The starting design is a 115-residue nanobody modelled against ribosome maturation factor RimM from Halalkalibacterium halodurans.

Target sequence: MSKWLNVGKIVNTHGVRGEVRVLSTTDFEDDRFSSGKTLYVMRPNQNERVAVTVASHRKHKNFDLLCFEGYPSINDVEAFKGGRLQVPIEDRPELGEGEFFYHEIIGCSVVTIAGEELGKVKEILSPGANDVWVVQCRRGGKDLLIPYIEQVVKQVDLEKQQITIEPMEGLLE

Starting nanobody: QLQLVESGGGLVQAGGSMRLSCAASRNIVFDVMGWHRQAPGKQRELVAKILFSSTGYADSVKGRFTISRDNTKNTVYLQMNSLKVEDTAVYYCAARELRSKEQYWGQGTQVTVSS

Computed backbone of the complex, before any changes:
């Protein structure tokens, strides 16, 4: 069964020539948006991905602007609004014990190795090879960002829906 | 609000080495830190970027330049080896806040590589 990595969200169309505005979650994989790369659009309220090939890519303030081969007008891409851009994890045909689906991590409680409960995961950011889990703190305040790296994330227990971390310097404010 | 101050630029002969530093005014653990450069008459281009342990480089500098960071000093470095005349440019430190995507720039430091 294929597993999928979110690399961006199509937040709107841009102009009439088939560009879409993408809020990227893959800062270190910007070559994924290079001309000729294959991406997959999961449209809102759809259960099927549409394969697209990047025709062009340019930066625009806080967004990436993409055009796709065969989609030269706004009419071709209007249905992509609100969709997610994804890539398959085909070079990893088996998910290792350190790889998880998005829905498996959202809602997990986050505790430190000392037993302090910090909050629950509410969002996942995918800036590169390492995902960042956004934790809504138990008592409110600023969200915590937890990089999914071996130095920080010590255990993920999906049965208990509990993630154990060892904070590094500067991680907890 | 993030202030970035570059240092370490100057004149260097081709084949030489130079290290640039970028001091940040706050914790940069959750910023995508990077170096960009702009040669006369050219558009600004990404040179290198770093977030946590992940790094990325422009093809033109891969194998010659190394980006690194010291989070205890809120500082990012660019080690530039085997410098070429075409590396001559103003080098800018950049930060992009991971969640908000807000972009911050330093004022730049000149690197001049003489033949």
């Amino acid at each position: 069964m294929s597993k999928w990595l979110n690399v961006g969200k199509i937040v709107n169309t841009h102009g009439v020539r088939g560009e879409v505005r993408v809020l990227s979650t893959t800062d270190f994989e910007d070559d994924r948006f290079s001309s000729g790369k294959t991406l997959y659009v999961m449209r809102p309220n759809q259960n099927e991905r549409v394969a697209v090939t990047v025709a062009s890519h340019r930066k625009h303030k806080n967004f990436d602007l993409l055009c796709f081969e065969g989609y030269p007008s706004i009419n071709d891409v209007e249905a992509f609004k609100g969709g997610r851009l994804q890539v398959p994890i085909e070079d990893r045909p088996e998910l290792g014990e350190g790889e998880f689906f998005y829905h498996e991590i959202i809602g997990c409680s986050v505790v430190t190795i000392a037993g302090e409960e910090l909050g629950k995961v509410k969002e996942i950011l995918s800036p590169g090879a390492n995902d960042v889990w956004v934790v809504q703190c138990r008592r409110g305040g600023k969200d915590l960002l937890i990089p999914y790296i071996e130095q920080v994330v010590k255990q993920v227990d999906l049965e208990k829906q509990q993630i154990t971390i060892e904070p590094m310097e500067g991680l907890l404010e | 609000q993030l202030q970035l101050v570059e240092s370490g630029g100057g004149l260097v002969q081709a084949g030489g080495s130079m290290r640039l530093s970028c001091a940040a005014s706050r914790n940069i653990v959750f910023d995508v830190m990077g170096w960009h450069r702009q040669a006369p008459g050219k558009q600004r281009e990404l040179v290198a970027k770093i977030l946590f342990s992940s790094t990325g480089y422009a093809d033109s500098v891969k194998g010659r330049f190394t980006i690194s960071r010291d989070n205890t000093k809120n500082t990012v470095y660019l080690q530039m080896n085997s410098l070429k005349v075409e590396d001559t440019a103003v080098y800018y430190c950049a930060a992009r806040e991971l969640r908000s995507k807000e972009q911050y720039w330093g004022q730049g430091t000149q690197v001049t590589v003489s033949s």

Numbering is sequential along each chain, with no antibody scheme. All structures and binding effects here are computed and await experimental confirmation.

In CDR1, the binder's F30 rests against target L145, P147 and L171. Binder V32, K49, L51 and S54 gather around target F28, and K49 hydrogen-bonds to the backbone of target D27. In CDR3, R96 forms a salt bridge with target D27, while R99 pairs with target E123 and D143. This design is the current lead as the rounds begin, and every mutation is in the binder.

Problem 1. Is the R96H variant predicted to bind more tightly than the current lead?

Solution. No, predicted binding is weaker. Histidine is shorter than arginine and mostly uncharged, so it probably forfeits the salt bridge to target D27, though the mutant's pose is uncertain.

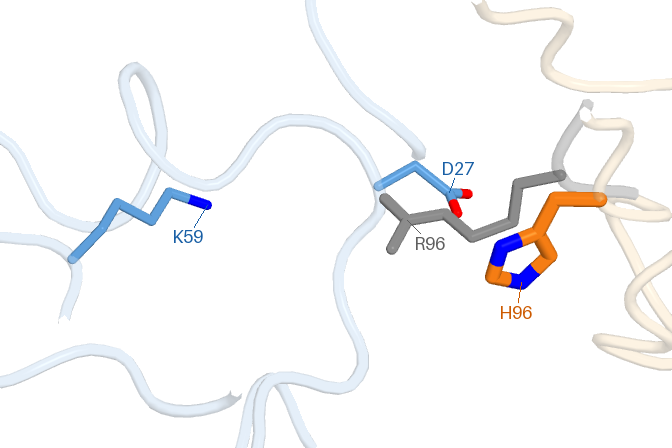
R96H near target D27 and K59, with the old side chain gray, the new one orange and target residues blue. Dashes in these pictures mark polar contacts in a single prediction; the text counts only contacts that most of the models share.

Problem 2. Would ordering V29D/T55L be expected to give a better binder?

Solution. No, a slightly worse one is predicted. Binder V29 only grazes target M168, as T55 does target F28. A charge beside methionine may be unwelcome, but no dependable pose emerges and either mutation could be responsible.

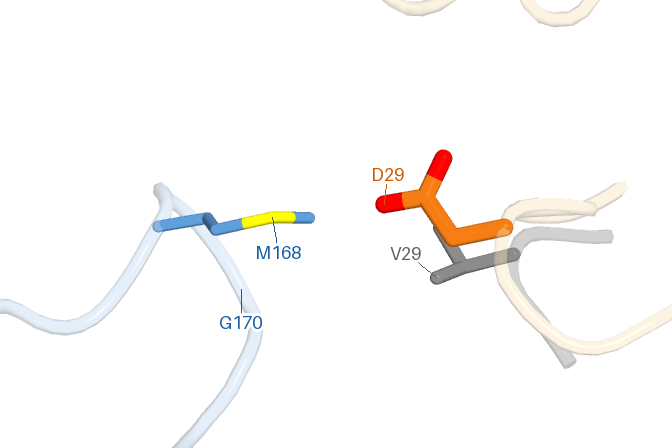
V29D near target M168 and G170.

Problem 3. Does modelled binding survive F52Y intact?

Solution. Yes, it is about the same. Binder F52 lies against target V132 and P147. Tyrosine keeps the aromatic ring and might serve similarly, although its placement is unresolved.

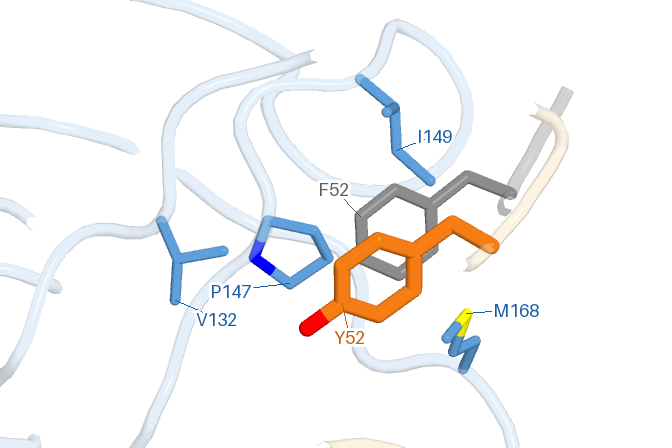
F52Y with target V132, P147, I149 and M168.

Problem 4. Suppose I50F were present. Would the predicted binding be poorer?

Solution. Yes, slightly. Binder I50 makes only glancing contact with target F28. A bulkier ring might disturb the neighbouring binder residues K49 and L51, but there is no reliable pose to show it.

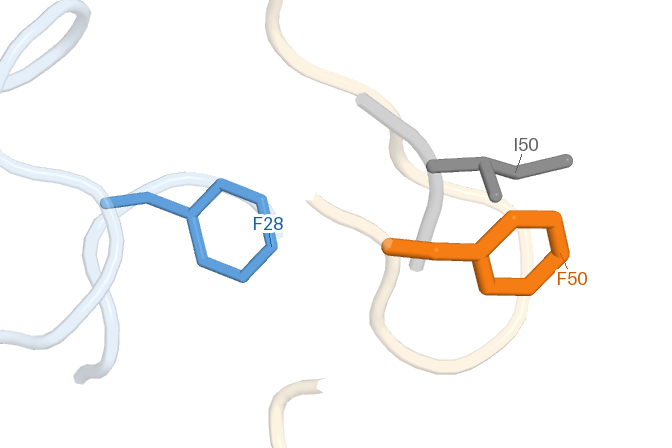
I50F beside target F28.

Problem 5. Does V29F/K101T bind more tightly in the calculations?

Solution. No, predicted binding is essentially unchanged, so the starting design remains the current lead. Binder V29 skims target M168, and K101 has no lasting contact. Neither replacement can be placed with confidence, and their separate effects are unknown.

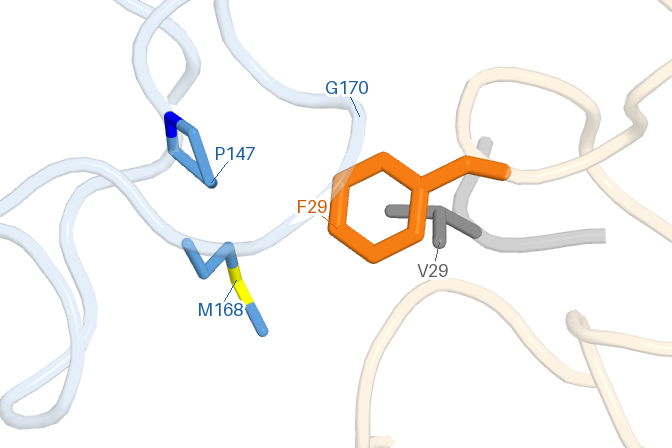
V29F near target P147, M168 and G170.

Problem 6. Would choosing K101R be expected to give a better binder?

Solution. Yes, a better one is predicted, and it becomes the current lead. Where lysine has no stable partner, binder R101 forms a salt bridge with target D27, while binder R96 loses its own. Arginine's longer reach and broad charged tip may suit the approach from this position.

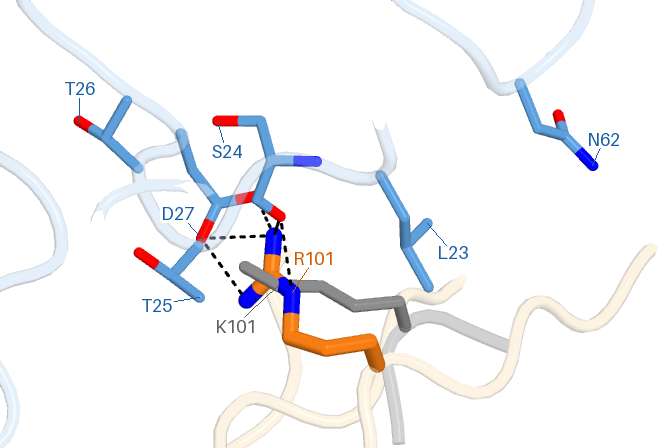
K101R with target L23 through D27 and N62.

Problem 7. Does predicted binding hold up under F30L/R101K?

Solution. Yes, it stays about level, and the pair is set aside. Binder L30 keeps target L145 and L171 but loses P147, and K101 merely brushes target D27. New contacts elsewhere, including a salt bridge from binder K49 to target E29, may compensate.

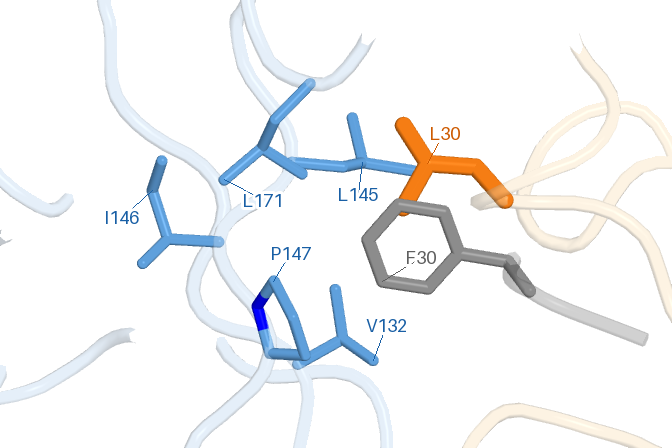
F30L among target V132, L145, P147 and L171.

Problem 8. With V32H present, would the nanobody be modelled as a poorer binder?

Solution. Yes, a far poorer one by prediction. Binder V32 nestles against target D27 and F28. The larger, more polar histidine may not fit there, an inference without a trustworthy mutant pose behind it.

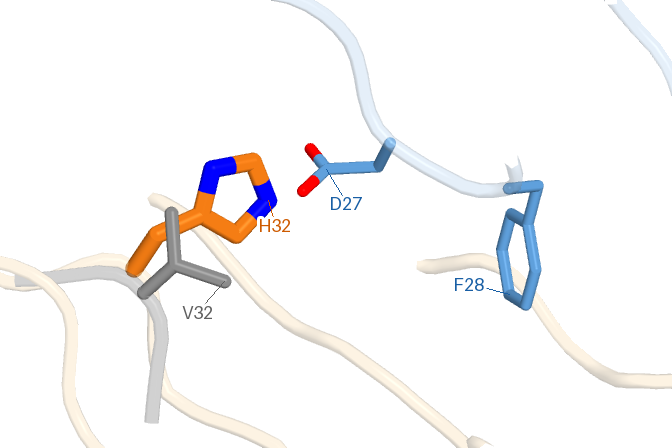
V32H beside target D27 and F28.

Problem 9. Is T55V/R101H predicted to bind more tightly than the current lead?

Solution. No, computed binding is far weaker. Binder T55 scarcely meets target F28, whereas R101 pairs with target D27, so losing that charge is the likelier cause. The pose is uncertain, however, and this round isolates neither mutation.

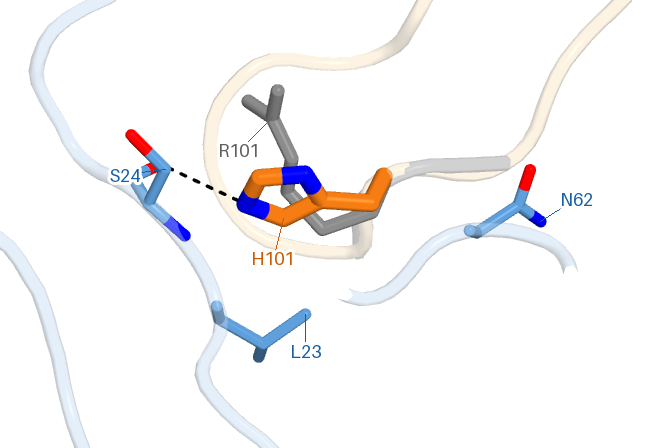
R101H near target L23, S24 and N62, with the old binder laid onto the new pose.

Problem 10. Should ordering N27L be expected to yield a better binder?

Solution. No, an equivalent one is predicted. Binder N27 hydrogen-bonds to the backbone of target G170, which leucine's side chain cannot do. A new hydrogen bond from binder S54 to target N130 may offset this and some lost packing elsewhere.

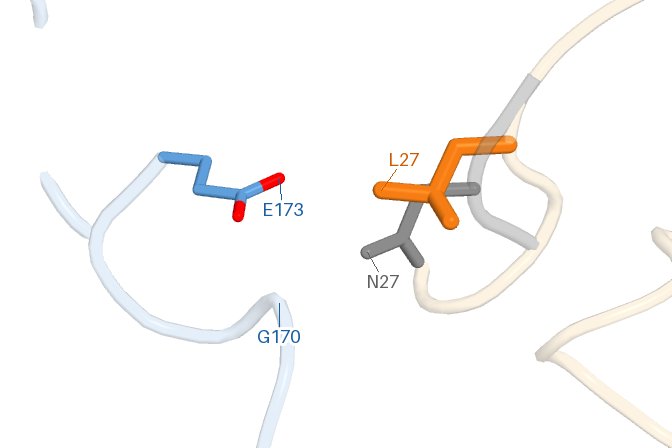
N27L near target G170 and E173.

Problem 11. Does computed binding survive V29F/F30L intact?

Solution. Yes, and the prediction improves, so both mutations join K101R in the current lead. Where valine hardly reaches target M168, binder F29 presses against it and target P147. Binder L30 retains target L145, P147 and L171. The slimmer leucine may make room for the new ring on this hydrophobic patch, but neither mutation is tested alone.

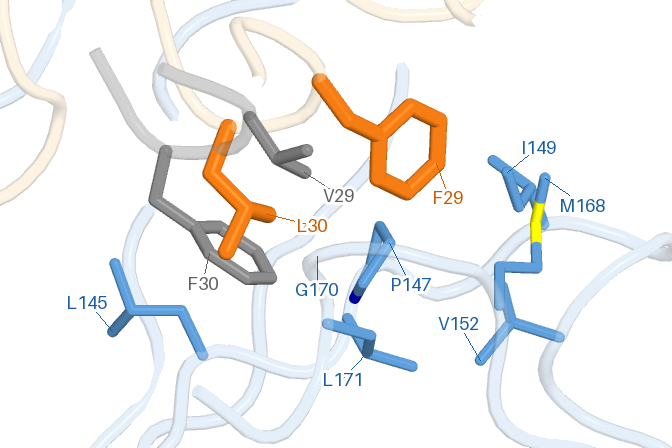
V29F/F30L with target L145, P147, I149, V152, M168 and L171.

Problem 12. Suppose R96Q were present. Would modelled binding suffer?

Solution. No, it is about as good as before. Binder R96 now only skirts target D27 and N62, and glutamine does much the same. Unlike in the first round, binder R101 supplies the salt bridge to target D27, which may explain the tolerance.

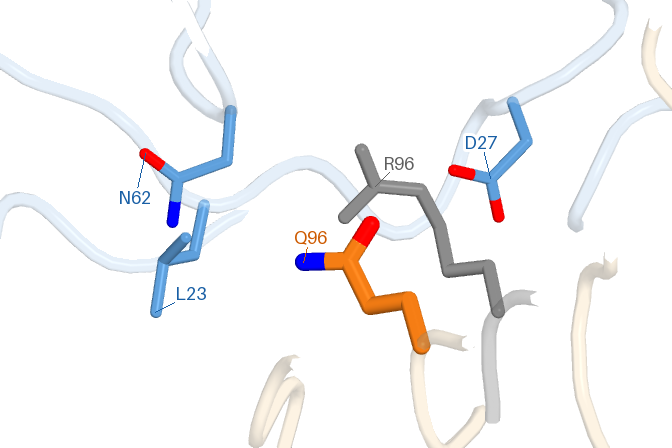
R96Q near target L23, D27 and N62.

Problem 13. Does F29W tighten predicted binding?

Solution. No, it is essentially unchanged, and the binder keeps F29. Tryptophan stays against target M168 while exchanging P147 for I149. Either aromatic ring seems able to cover this nonpolar surface, with no reward for extra size.

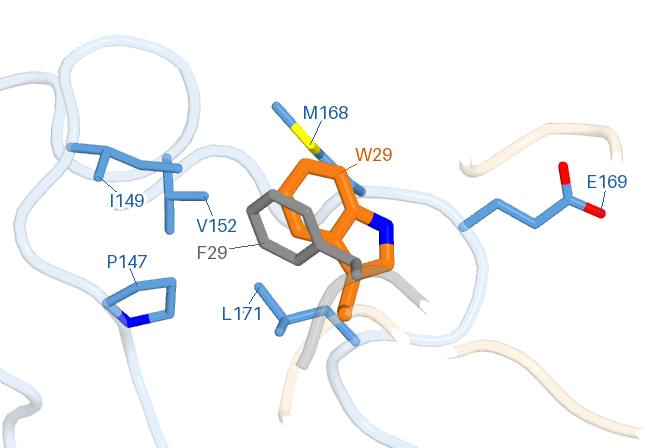
F29W among target P147, I149, V152 and M168.

Problem 14. Would K49Y/R101K be a better binder to order, by prediction?

Solution. No, its predicted binding is far worse. Binder Y49 still meets target F28 but lacks lysine's hydrogen bond to the target D27 backbone. Binder K101 keeps the salt bridge but loses target L23 and S24, its backbone hydrogen bond shifting to target T25. Both mutations may contribute.

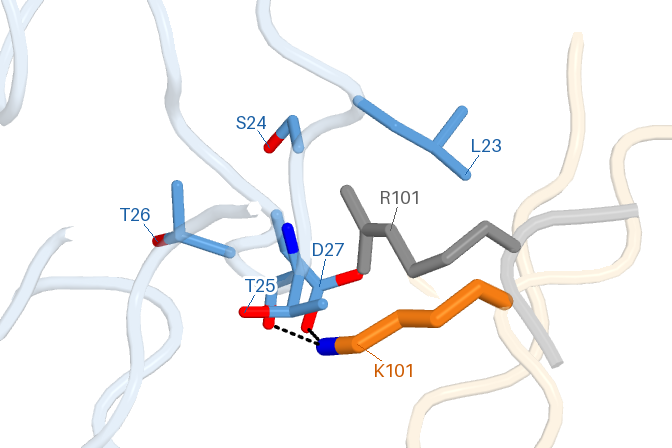
R101K in the double mutant, with target L23 through D27.

Problem 15. Does modelled binding withstand R101K alone?

Solution. No, it weakens. Binder R101 lies along target L23, S24 and T25, hydrogen-bonds to the S24 backbone and pairs with D27. Lysine here only brushes target S24, suggesting that positive charge alone is insufficient. The larger drop in the previous round points to an additional cost from K49Y.

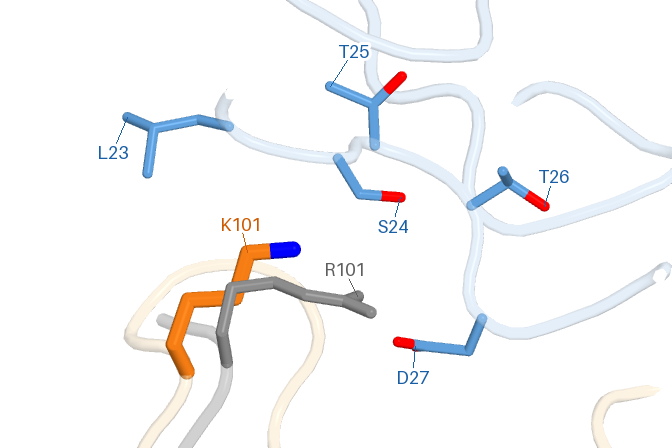
R101K alone, with target L23 through D27.

Problem 16. If F52I were present, would a poorer binder be predicted?

Solution. No, the prediction is about as good as before. Binder I52 leans on target N130 instead of V132 and P147. New hydrogen bonds from binder S53 to target N130 and from binder S54 to the target A129 backbone may balance the losses. The binder keeps F52.

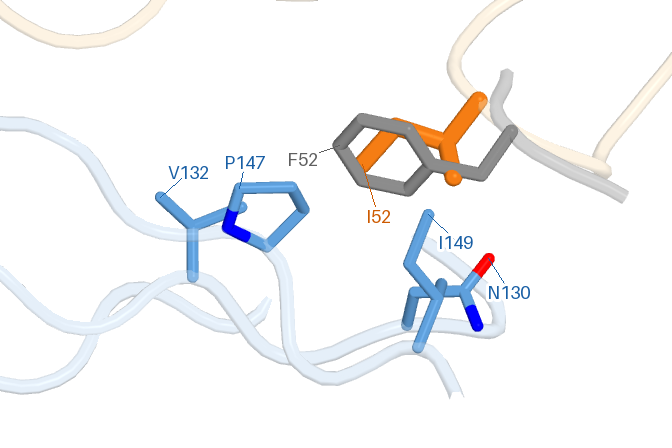
F52I with target N130, V132, P147 and I149.

Problem 17. Is G56F computed to bind more tightly than the current lead?

Solution. No, predicted binding is essentially unchanged. The new ring settles against target F28, which glycine hardly reaches, but binder R101 loses contact with target L23 and S24. These effects may cancel.

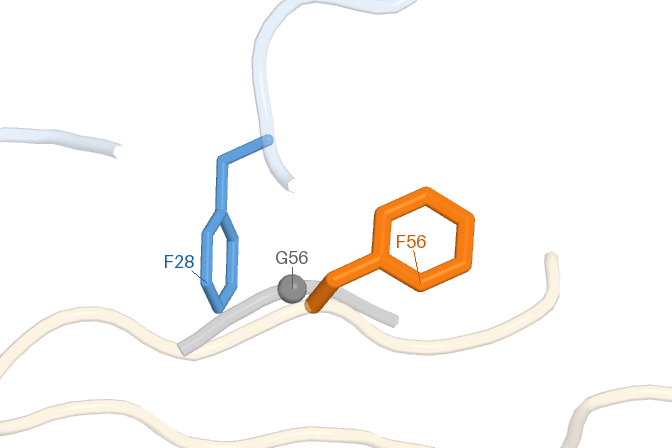
G56F beside target F28.

Problem 18. Would ordering D31L be expected to give a better binder?

Solution. Yes, a better one is predicted, and the mutation is kept. Neither aspartate nor leucine makes a persistent target contact, so the contacts do not explain the gain. Removing a negative charge might help indirectly against this acidic target.

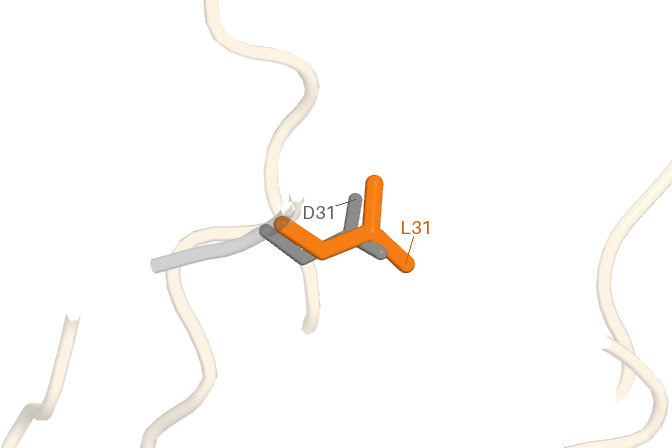
D31L, with no target residue close enough to be drawn.

The best design overall is V29F/F30L/D31L/K101R. It is predicted to bind far better than the starting design, with moderate confidence in its modelled interface.

Final sequence: QLQLVESGGGLVQAGGSMRLSCAASRNIFLLVMGWHRQAPGKQRELVAKILFSSTGYADSVKGRFTISRDNTKNTVYLQMNSLKVEDTAVYYCAARELRSREQYWGQGTQVTVSS

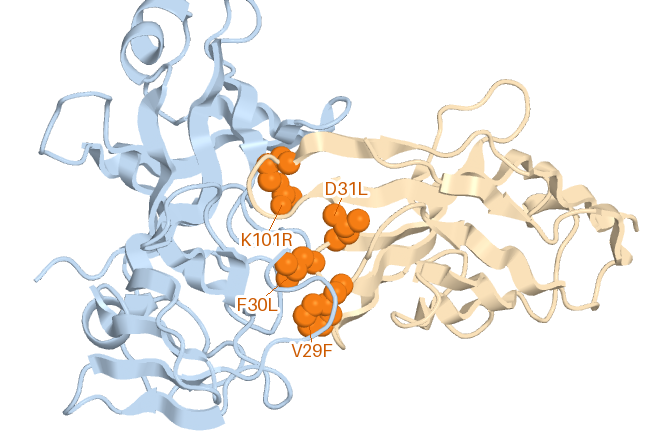
The final complex, with the target pale blue, the binder pale orange and side chains that differ from the start as orange spheres.

The predictions favor a binder that grips the target's S24 to F28 stretch through specific polar contacts. Arginine at binder position 101 reaches the target's D27 side chain and S24 backbone, lysine at 49 bonds to the target's D27 backbone, and a compact valine at 32 sits alongside. They also favor hydrophobic cover for target L145, P147, I149, V152, M168 and L171, supplied by an aromatic ring at binder position 29 together with leucine at 30. Leucine is preferred to aspartate at binder position 31, for reasons that remain unclear.

Binder L51, F52 and L98 add nonpolar packing, and R99 pairs with target E123 and D143. Of these four, only F52 is varied, and it tolerates tyrosine or isoleucine.

The predictions argue against histidine at binder position 32, and probably against tyrosine at 49 and histidine at 101. They also discourage returning position 101 to lysine, or removing whichever arginine pairs with target D27. Extra aromatic bulk at binder positions 50 and 56 brings no predicted gain.